Mutations in a minibinder against a HEAT repeat-containing protein

The target is a HEAT repeat-containing protein from Marinilabiliaceae.

Target sequence: MNGEVEYFYDMNEEELFQKIESCNSKQQALFLAGHIAKNKPLIELIFALMEDPKHKKAWKAAWVLDHIYQDNPNLINTYVNKMINLFMLSDNDSTRRILGKLLSFYDITEKVDGNFVNTCFDLLQHESVAVAVKVHAMQLLFNISQTYPELRAELKLIIEEQTNNNTIAFKARAKRLLRKL

Starting sequence of the 68-residue minibinder: MSRRERLLAELMRAAVSSFERFSALSERFDDDLVFMVSARAEELKRAGKDPVKMSDSEIEDILDEIER

Structure prediction before any mutation:
């Protein structure tokens, strides 16, 4: 509707948050993502929302961000450092899943440190962590190990240990990565 | 069901029944979708519903929810 289109271009952070939180379907998220993608200040507001402690559980913002990435990755390429920080600070499985996936498409080796690596190992081993988050943590560690081969032995041992008590989906990704380690 | 939906239904059944079939099928879809399908299959299994024994219609409804 005309009023909503104009409103998107002038939205502040709280108004954008409410719009994002009202998304209950992929179609609604894609529609919103399309409008946000046309307006770089709104892309920056999505990151501000996710960084704001008041919006700690704003996983739908990450969901909208993912749709922007899928349509035009170039719009997201300059925010890799923000995504790393949000991945590290988030305690929300949906946000970590989405950001972990997005980060796996980038070479982040020179942008991360030992704390990031340790967090990924912790996620991979933690019983309560969703399988999708574990898989992306495993992929991120694999990607980093291409530059830091000293990580390969530890990564291999942990993947093998974790495979025994995990789902077929975990085992499938684990086998693929183990073949390359 | 479309060909794509049939493959996703097979993926959901394989997620709790066949490592080799799941591995092959999972490479054809976005990771996010693969893991949402797998998570849903595991939830159904915990609830006492076996995706392998479910009808194509039942699985189609679930896939529509996942992709909504």
């Amino acid at each position: 509707m005309n009023g909503e289109v104009e409103y998107f271009y002038d939205m502040n952070e709280e108004e954008l948050f409410q719009k994002i939180e009202s998304c209950n379907s992929k179609q609604q998220a894609l529609f919103l993502a399309g409008h946000i993608a046309k307006n770089k200040p709104l892309i920056e507001l999505i990151f501000a929302l996710m960084e704001d402690p008041k919006h700690k559980k704003a996983w739908k913002a990450a969901w909208v961000l993912d749709h922007i990435y899928q349509d035009n990755p170039n719009l997201i390429n300059t925010y890799v450092n923000k995504m790393i920080n949000l991945f590290m600070l988030s305690d929300n499985d949906s946000t970590r899943r989405i950001l972990g996936k997005l980060l796996s498409f980038y070479d982040i080796t020179e942008k991360v440190d030992g704390n990031f690596v340790n967090t990924c190992f912790d996620l991979l081993q933690h019983e309560s962590v969703a399988v999708a988050v574990k898989v992306h943590a495993m992929q991120l560690l694999f990607n980093i190990s291409q530059t830091y081969p000293e990580l390969r032995a530890e990564l291999k041992l942990i993947i093998e240990e974790q495979t025994n008590n995990n789902t077929i989906a975990f085992k499938a990704r684990a086998k693929r990565l183990l073949r390359k380690l | 069901m479309s060909r794509r939906e049939r493959l996703l239904a097979e993926l959901m059944r394989a997620a709790v029944s066949s490592f080799e079939r799941f591995s092959a099928l999972s490479e054809r879809f976005d990771d996010d979708l693969v893991f949402m399908v797998s998570a849903r299959a595991e939830e159904l299994k915990r609830a006492g519903k076996d995706p392998v024994k479910m009808s194509d219609s039942e699985i189609e409804d679930i896939l529509d929810e996942i992709e909504r």

Every structure here is computed, and every statement about binding is a prediction drawn from those structures, with no measurement behind it.

The first round introduces S26W, and the variant is predicted to bind more tightly. Ser26, in the binder's second helix, only grazes the target's Arg176, whereas tryptophan lies against Ala169, Ala172 and Arg173 of the target. Alanines leave room on a helix surface for a large side chain, and the indole ring probably helps by covering them along with the nonpolar stem of the arginine. The variant becomes the parent sequence, on which further mutations are made and against which they are judged.

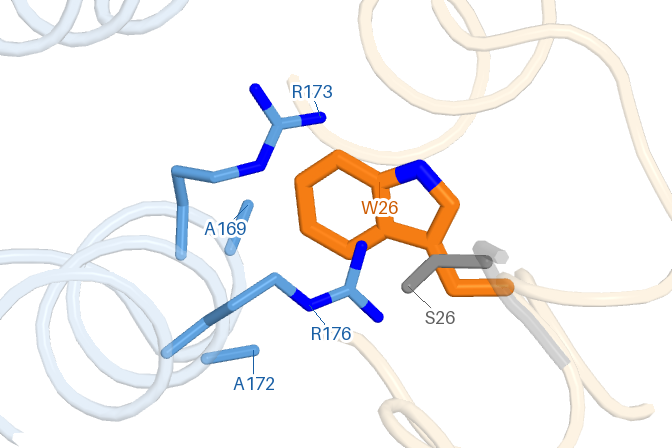
S26W, with the old side chain in gray, the new one in orange, and target residues Ala169, Ala172, Arg173 and Arg176 in blue. Here and below, any dashes link polar atoms that lie close in one sampled model; the description keeps to bonds found in a majority of the models.

Round two tests A15K+E42R, and the predicted effect is strongly negative. In the parent sequence, Ala15 of the first helix lightly touches the target's Ile168, and Glu42 of the third helix rests on the target's Thr167. The variant cannot be placed on the target with confidence, so its contacts are unknown. Two long, positive side chains may crowd this spot, but their effects cannot be separated. Neither is kept.

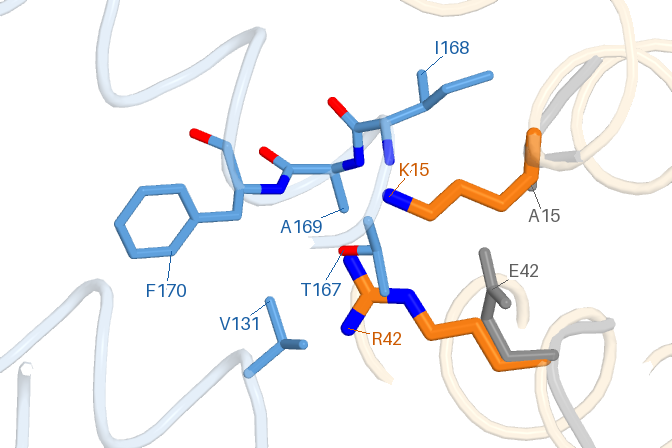
A15K+E42R, laid onto the pose of the parent sequence, with target residues Val131, Thr167, Ile168, Ala169 and Phe170.

With F35N, in round three, the binder is predicted to bind much more weakly. Phe35 projects from the binder's third helix onto the target's Ala132 and Val135, and its replacement leaves no reliable model of the complex. A short, polar amide is presumably a poor substitute for a phenyl ring on these two nonpolar side chains. Phe35 stays.

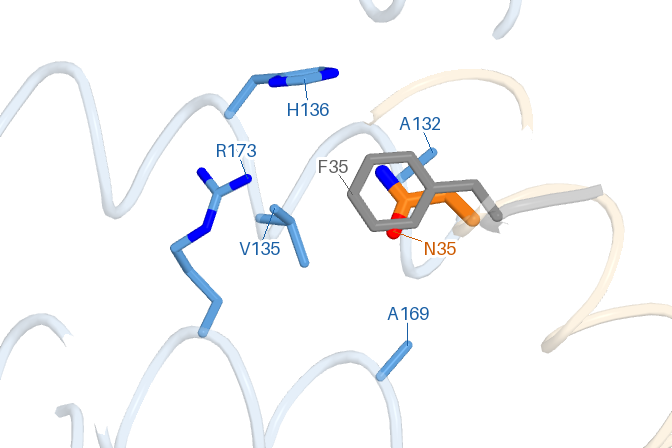
F35N, shown with Ala132, Val135, His136, Ala169 and Arg173 of the target.

Round four makes R68E, which leaves predicted binding about the same. Arg68, the binder's C-terminal residue, brushes the target's Asn24, Ser25 and Lys26, and glutamate brushes only Lys26. That a full reversal of charge matters so little suggests that this end of the chain contributes little to recognition. The parent sequence is retained.

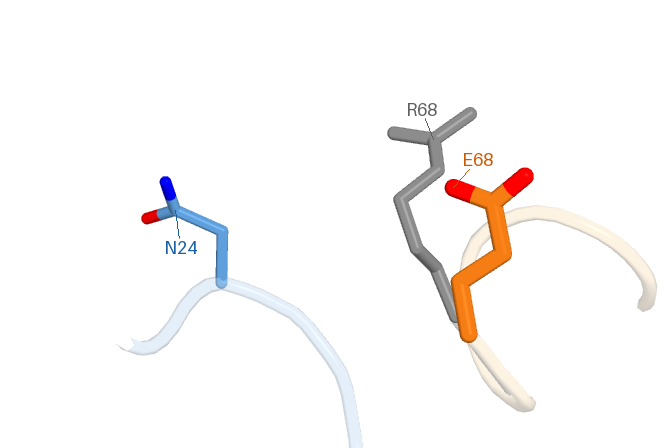
R68E, shown with the target's Asn24.

In round five, A15E on its own has a strongly negative predicted effect. Where the binder's alanine just reaches the target's Ile168, glutamate packs against Thr167 and Ile168 and forms hydrogen bonds to Thr167 and to the backbone of Ile168 and Ala169. Elsewhere in the binder, Phe35 gains contact with the target's Ala169, and Ser38 a hydrogen bond to its Thr167.

These added contacts do not explain the result. One possibility is that confining a carboxylate here strips away more water than the new hydrogen bonds can make up for. The mutation is dropped.

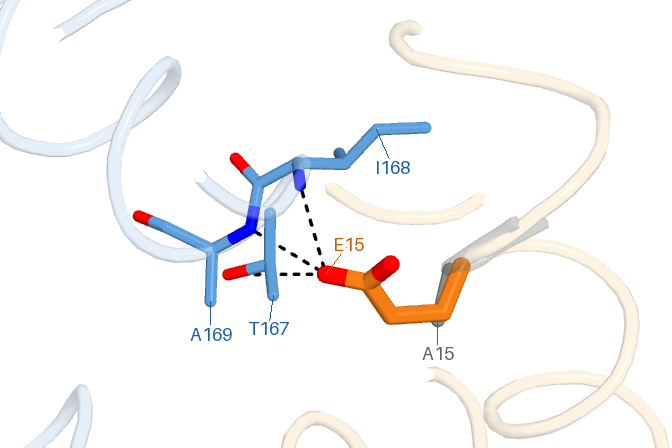
A15E beside target residues Thr167, Ile168 and Ala169.

Round six brings F19Y, and the variant is predicted to bind more weakly. Phe19, in the binder's second helix, lies across Ile168, Lys171, Ala172 and Lys175 of the target, a surface that suits a nonpolar ring because lysines offer hydrocarbon stems as well as charged tips. Tyrosine keeps the packing with Ala172 and Lys175 but loses that with Ile168 and Lys171. The ring may have to shift to accommodate its hydroxyl group. Phenylalanine is retained.

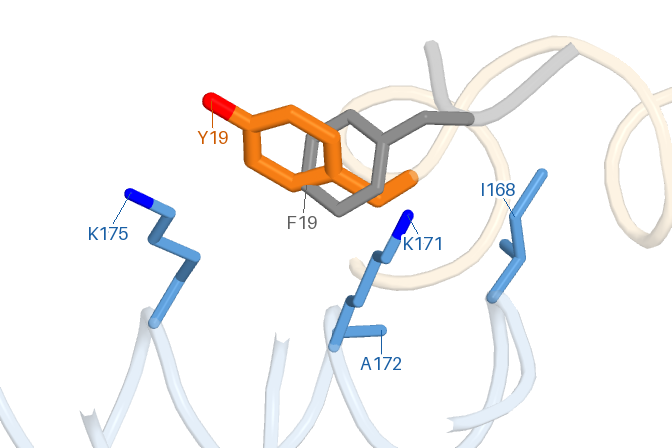
F19Y among the target's Ile168, Lys171, Ala172 and Lys175.

F35Y follows in round seven, with a large negative predicted effect. The binder's tyrosine sits on the target's Ala132 and Val135 as phenylalanine does, so the contacts alone give no reason for the loss. A plausible inference is that the hydroxyl is partly buried without a good partner, which would agree with the poor showing of asparagine at this position. The parent sequence keeps Phe35.

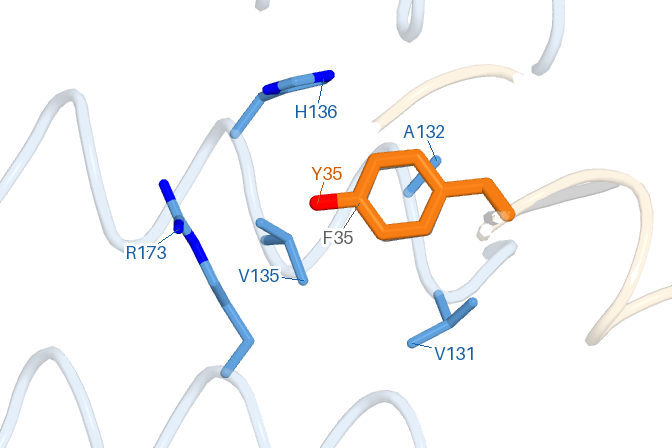
F35Y, with target residues Val131, Ala132, Val135, His136 and Arg173.

Round eight combines A14L+F22L, and much weaker binding is predicted. In the parent sequence, Ala14 of the first helix skims the target's Ile168, while Phe22 of the second helix packs against its Ile168 and Ala169. No dependable arrangement of the two proteins emerges for the variant. Extra bulk at position 14, loss of the flat ring at position 22, or both could be responsible, and the pair is discarded.

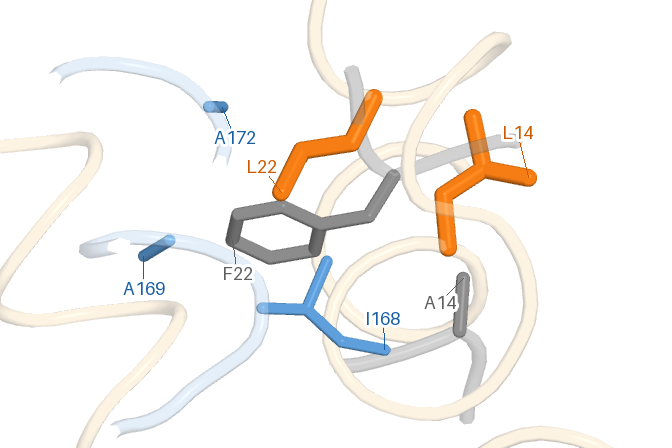
A14L+F22L, shown with Ile168, Ala169 and Ala172 of the target.

For S23D+E67L, in round nine, the predicted effect is positive. Ser23, in the binder's second helix, makes only marginal contact with the target's Ala172. Aspartate packs against that alanine, forms salt bridges with the target's Lys175 and Arg176, and adds a backbone hydrogen bond to Arg176. Position 67, in the binder's fourth helix, has no lasting contact with the target as either glutamate or leucine. An acid placed beside two basic residues is the likelier source of the gain, although neither mutation is tested alone. Both enter the parent sequence, joining S26W.

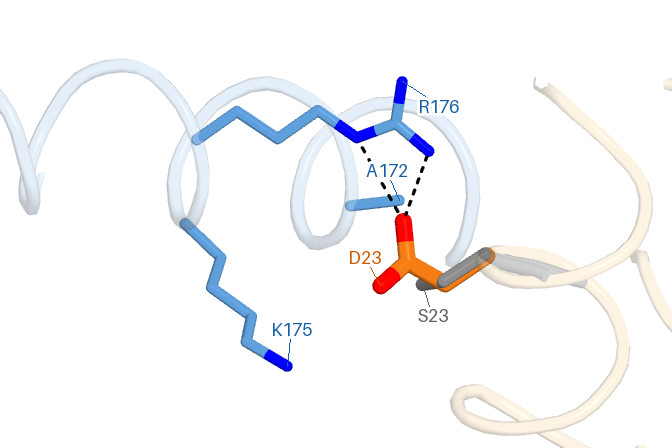
S23D beside target residues Ala172, Lys175 and Arg176.

The variant of round ten, V16L+W26Q, is predicted to bind much more weakly. Position 16, in the binder's first helix, stays at the fringe of the target's Ile168 with either side chain. Gln26 packs against the target's Arg173 and hydrogen-bonds to it, but does not cover Ala169 and Ala172 as tryptophan does. The binder's Phe22, Glu27 and Phe35 pick up contacts with the target's Ala172, Arg176 and Arg173, respectively. Loss of the indole is the most visible explanation, though Leu16 may share the responsibility. Neither mutation is carried forward.

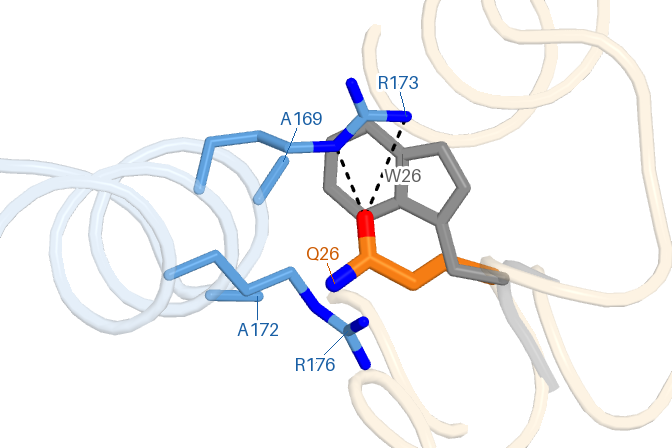
W26Q, with the target's Ala169, Ala172, Arg173 and Arg176.

Round eleven introduces D31F, and the predicted effect is negative. Asp31, in the binder's third helix, forms a salt bridge with the target's Arg173, which phenylalanine exchanges for packing against Val135 and Arg173. Other binder residues adjust: Phe35 moves from the target's Val135 to Val131, Trp26 loses Ala169 and Asp23 loses Ala172, while Phe22 and Glu27 gain Ala172 and Arg176. The new ring appears both to remove a useful charge pair and to compete for surface that is already covered. Asp31 remains.

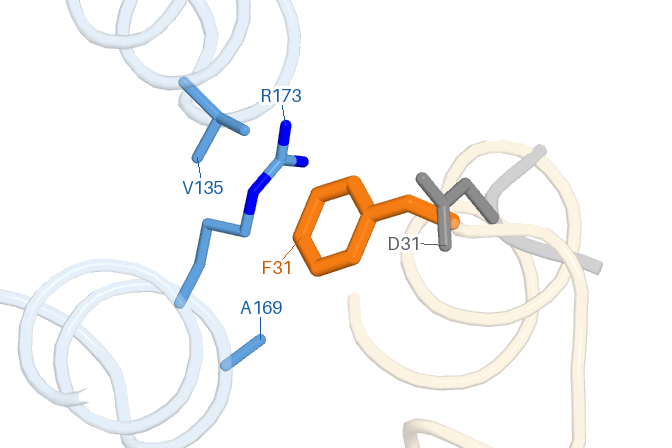
D31F, shown with target residues Val135, Ala169 and Arg173.

M36E, in round twelve, makes essentially no difference to predicted binding. Although position 36 directly follows Phe35 in the binder's third helix, neither methionine nor glutamate engages the target steadily. Successive residues in a helix point about a hundred degrees apart, so a tolerant position can adjoin a sensitive one. The parent sequence is unchanged.

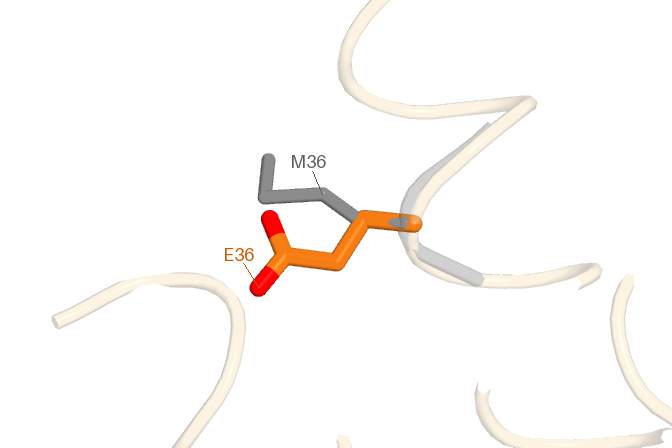
M36E, with no target residue near enough to be drawn.

Round thirteen tests W26S+F35D, which is predicted to bind more weakly. The binder's Ser26 retains only a glancing contact with the target's Ala172. Asp35 keeps the target's Ala132, gives up Val135 and forms a salt bridge with Arg173. The binder's Asp23 loses its hold on Ala172 and Arg176, while its Asp31 gains a salt bridge with Arg176 and packing with Arg173, and its Phe22 reaches Ala172.

Removing two aromatic rings probably costs nonpolar burial. Yet the predicted loss is milder than with asparagine or tyrosine at position 35, perhaps because the new salt bridges offer some compensation. The pair is not kept.

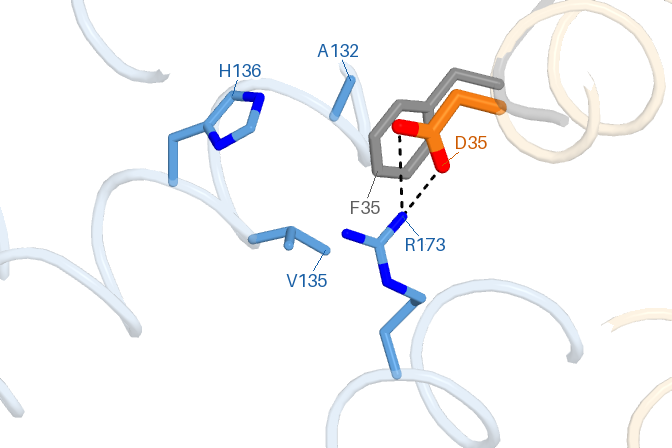
F35D among Ala132, Val135, His136 and Arg173 of the target.

In round fourteen F35N is made again, now on the parent sequence containing S23D+E67L, and the predicted effect is strongly negative. This time the complex can be modelled, and the binder's Asn35 hydrogen-bonds to the target's His136 instead of covering Ala132 and Val135. Binder residues Asp23 and Trp26 lose their packing with Ala172 and Ala169, while Phe22, Glu42 and Arg68 gain contacts with the target's Ala172, Thr167 and Ser25. These scattered gains seem unable to replace the buried phenyl ring, and Phe35 is retained.

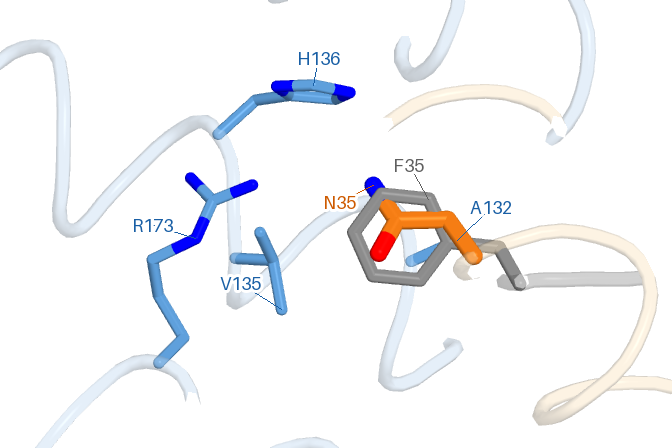
F35N, with target residues Ala132, Val135, His136 and Arg173.

Round fifteen makes E42T, and weaker binding is predicted. The binder's Glu42 lies against Thr167, in a loop of the target, which threonine scarcely reaches. Because the original contact is packing and involves no salt bridge, side-chain length may matter here, as may threonine's lower preference for helices. The mutation is set aside.

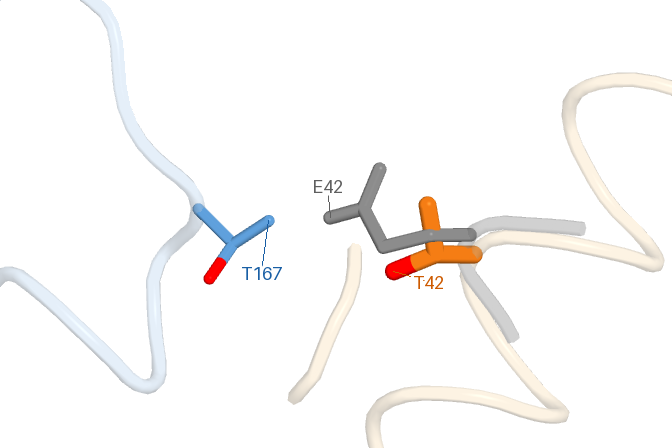
E42T beside the target's Thr167.

With D32E, in round sixteen, the predicted effect is negative. Asp32, in the binder's third helix, forms salt bridges with the target's Arg97 and Lys101, despite lying near the like charge of its Asp66. Glutamate avoids that close approach and keeps the bridge to Arg97, but merely packs against Lys101. The extra methylene group probably carries the carboxylate away from the point where it can meet both positive charges. The parent sequence keeps aspartate.

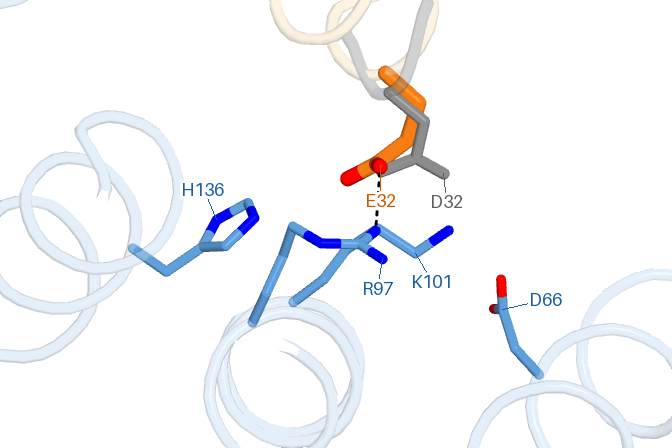
D32E, shown with target residues Asp66, Arg97, Lys101 and His136.

Round seventeen introduces S18D, and the variant is predicted to bind more tightly. Position 18 lies in the loop before the binder's second helix, and serine and aspartate alike only graze the target's Ile168, so direct contacts do not account for the gain. Aspartate may stabilize the start of the helix that bears Phe19, or its charge may complement the basic residues on this part of the target. S18D joins the parent sequence.

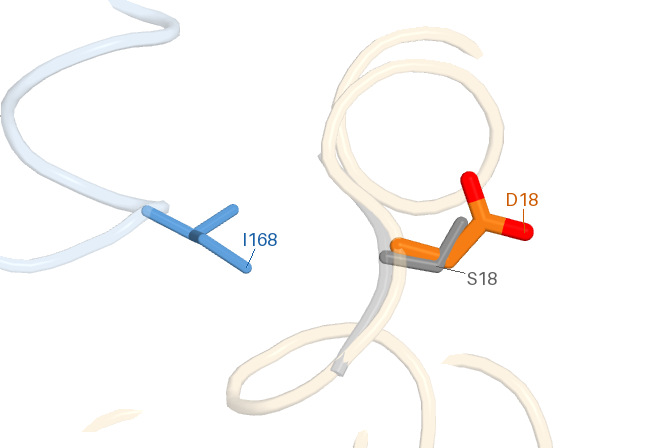
S18D, with Ile168 of the target.

In round eighteen, A15N+D23N has a strongly negative predicted effect. In the parent sequence, Ala15 sits at the edge of the target's Ile168, and Asp23 packs against its Ala172 and holds its Arg176 through a salt bridge and a backbone hydrogen bond. The variant's position on the target is too uncertain for contacts to be assigned. Asn23 lacks the charge for a salt bridge, and Asn15 enlarges a position where glutamate alone fares badly, so either could contribute. Both are dropped.

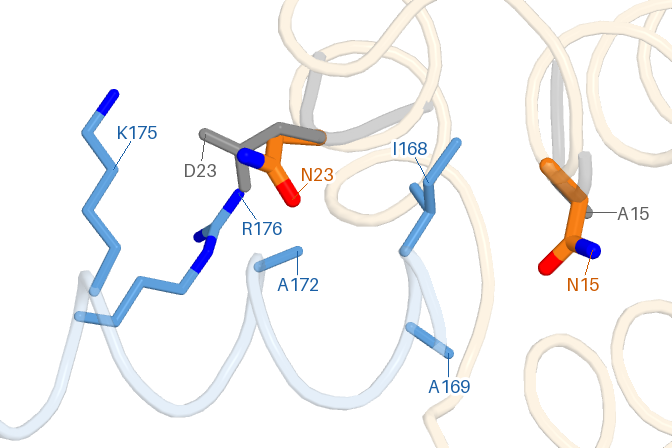
A15N+D23N, laid onto the pose of the parent sequence, with target residues Ile168, Ala169, Ala172, Lys175 and Arg176.

The best design overall carries S18D+S23D+S26W+E67L. It is predicted to bind much more tightly than the starting design, and its interface is modelled with confidence.

Final sequence: MSRRERLLAELMRAAVSDFERFDALWERFDDDLVFMVSARAEELKRAGKDPVKMSDSEIEDILDEILR

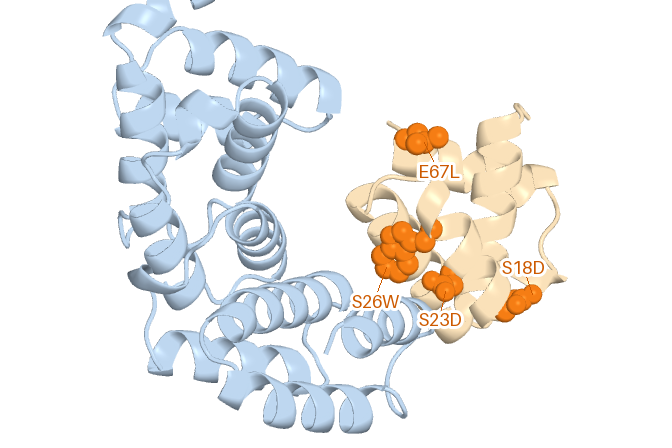
The whole final complex, with the target in pale blue, the binder in pale orange, and the side chains that differ from the start as orange spheres.

Against this target, the predictions favor a binder that lays aromatic rings over a patch rich in small nonpolar residues. From the binder's second helix, Phe19, Phe22 and Trp26 together cover the target's Ile168, Ala169 and Ala172 and the flanking lysines and arginine. From the third helix, Phe35 covers the target's Ala132 and Val135. Tryptophan is preferred to serine at position 26, and phenylalanine to tyrosine at 19 and especially at 35. The case for Phe22 rests on its contacts and one paired mutation.

Around these rings, the predictions favor short acidic side chains facing the target's basic ones: binder Asp23 with Arg176, Asp31 with Arg173, and Asp32 with Arg97 and Lys101. They also favor aspartate at binder position 18, and glutamate over threonine at 42, beside the target's Thr167. Binder positions 36 and 68 each accept glutamate with little predicted change.

The mutations to avoid, by the same predictions, are those that remove the rings or add polar groups to them, trade the Asp31 salt bridge for another ring, or lengthen Asp32. Binder position 15 appears best left as alanine, since every variant with a larger, polar residue there is predicted to bind much more weakly, even when it gains hydrogen bonds.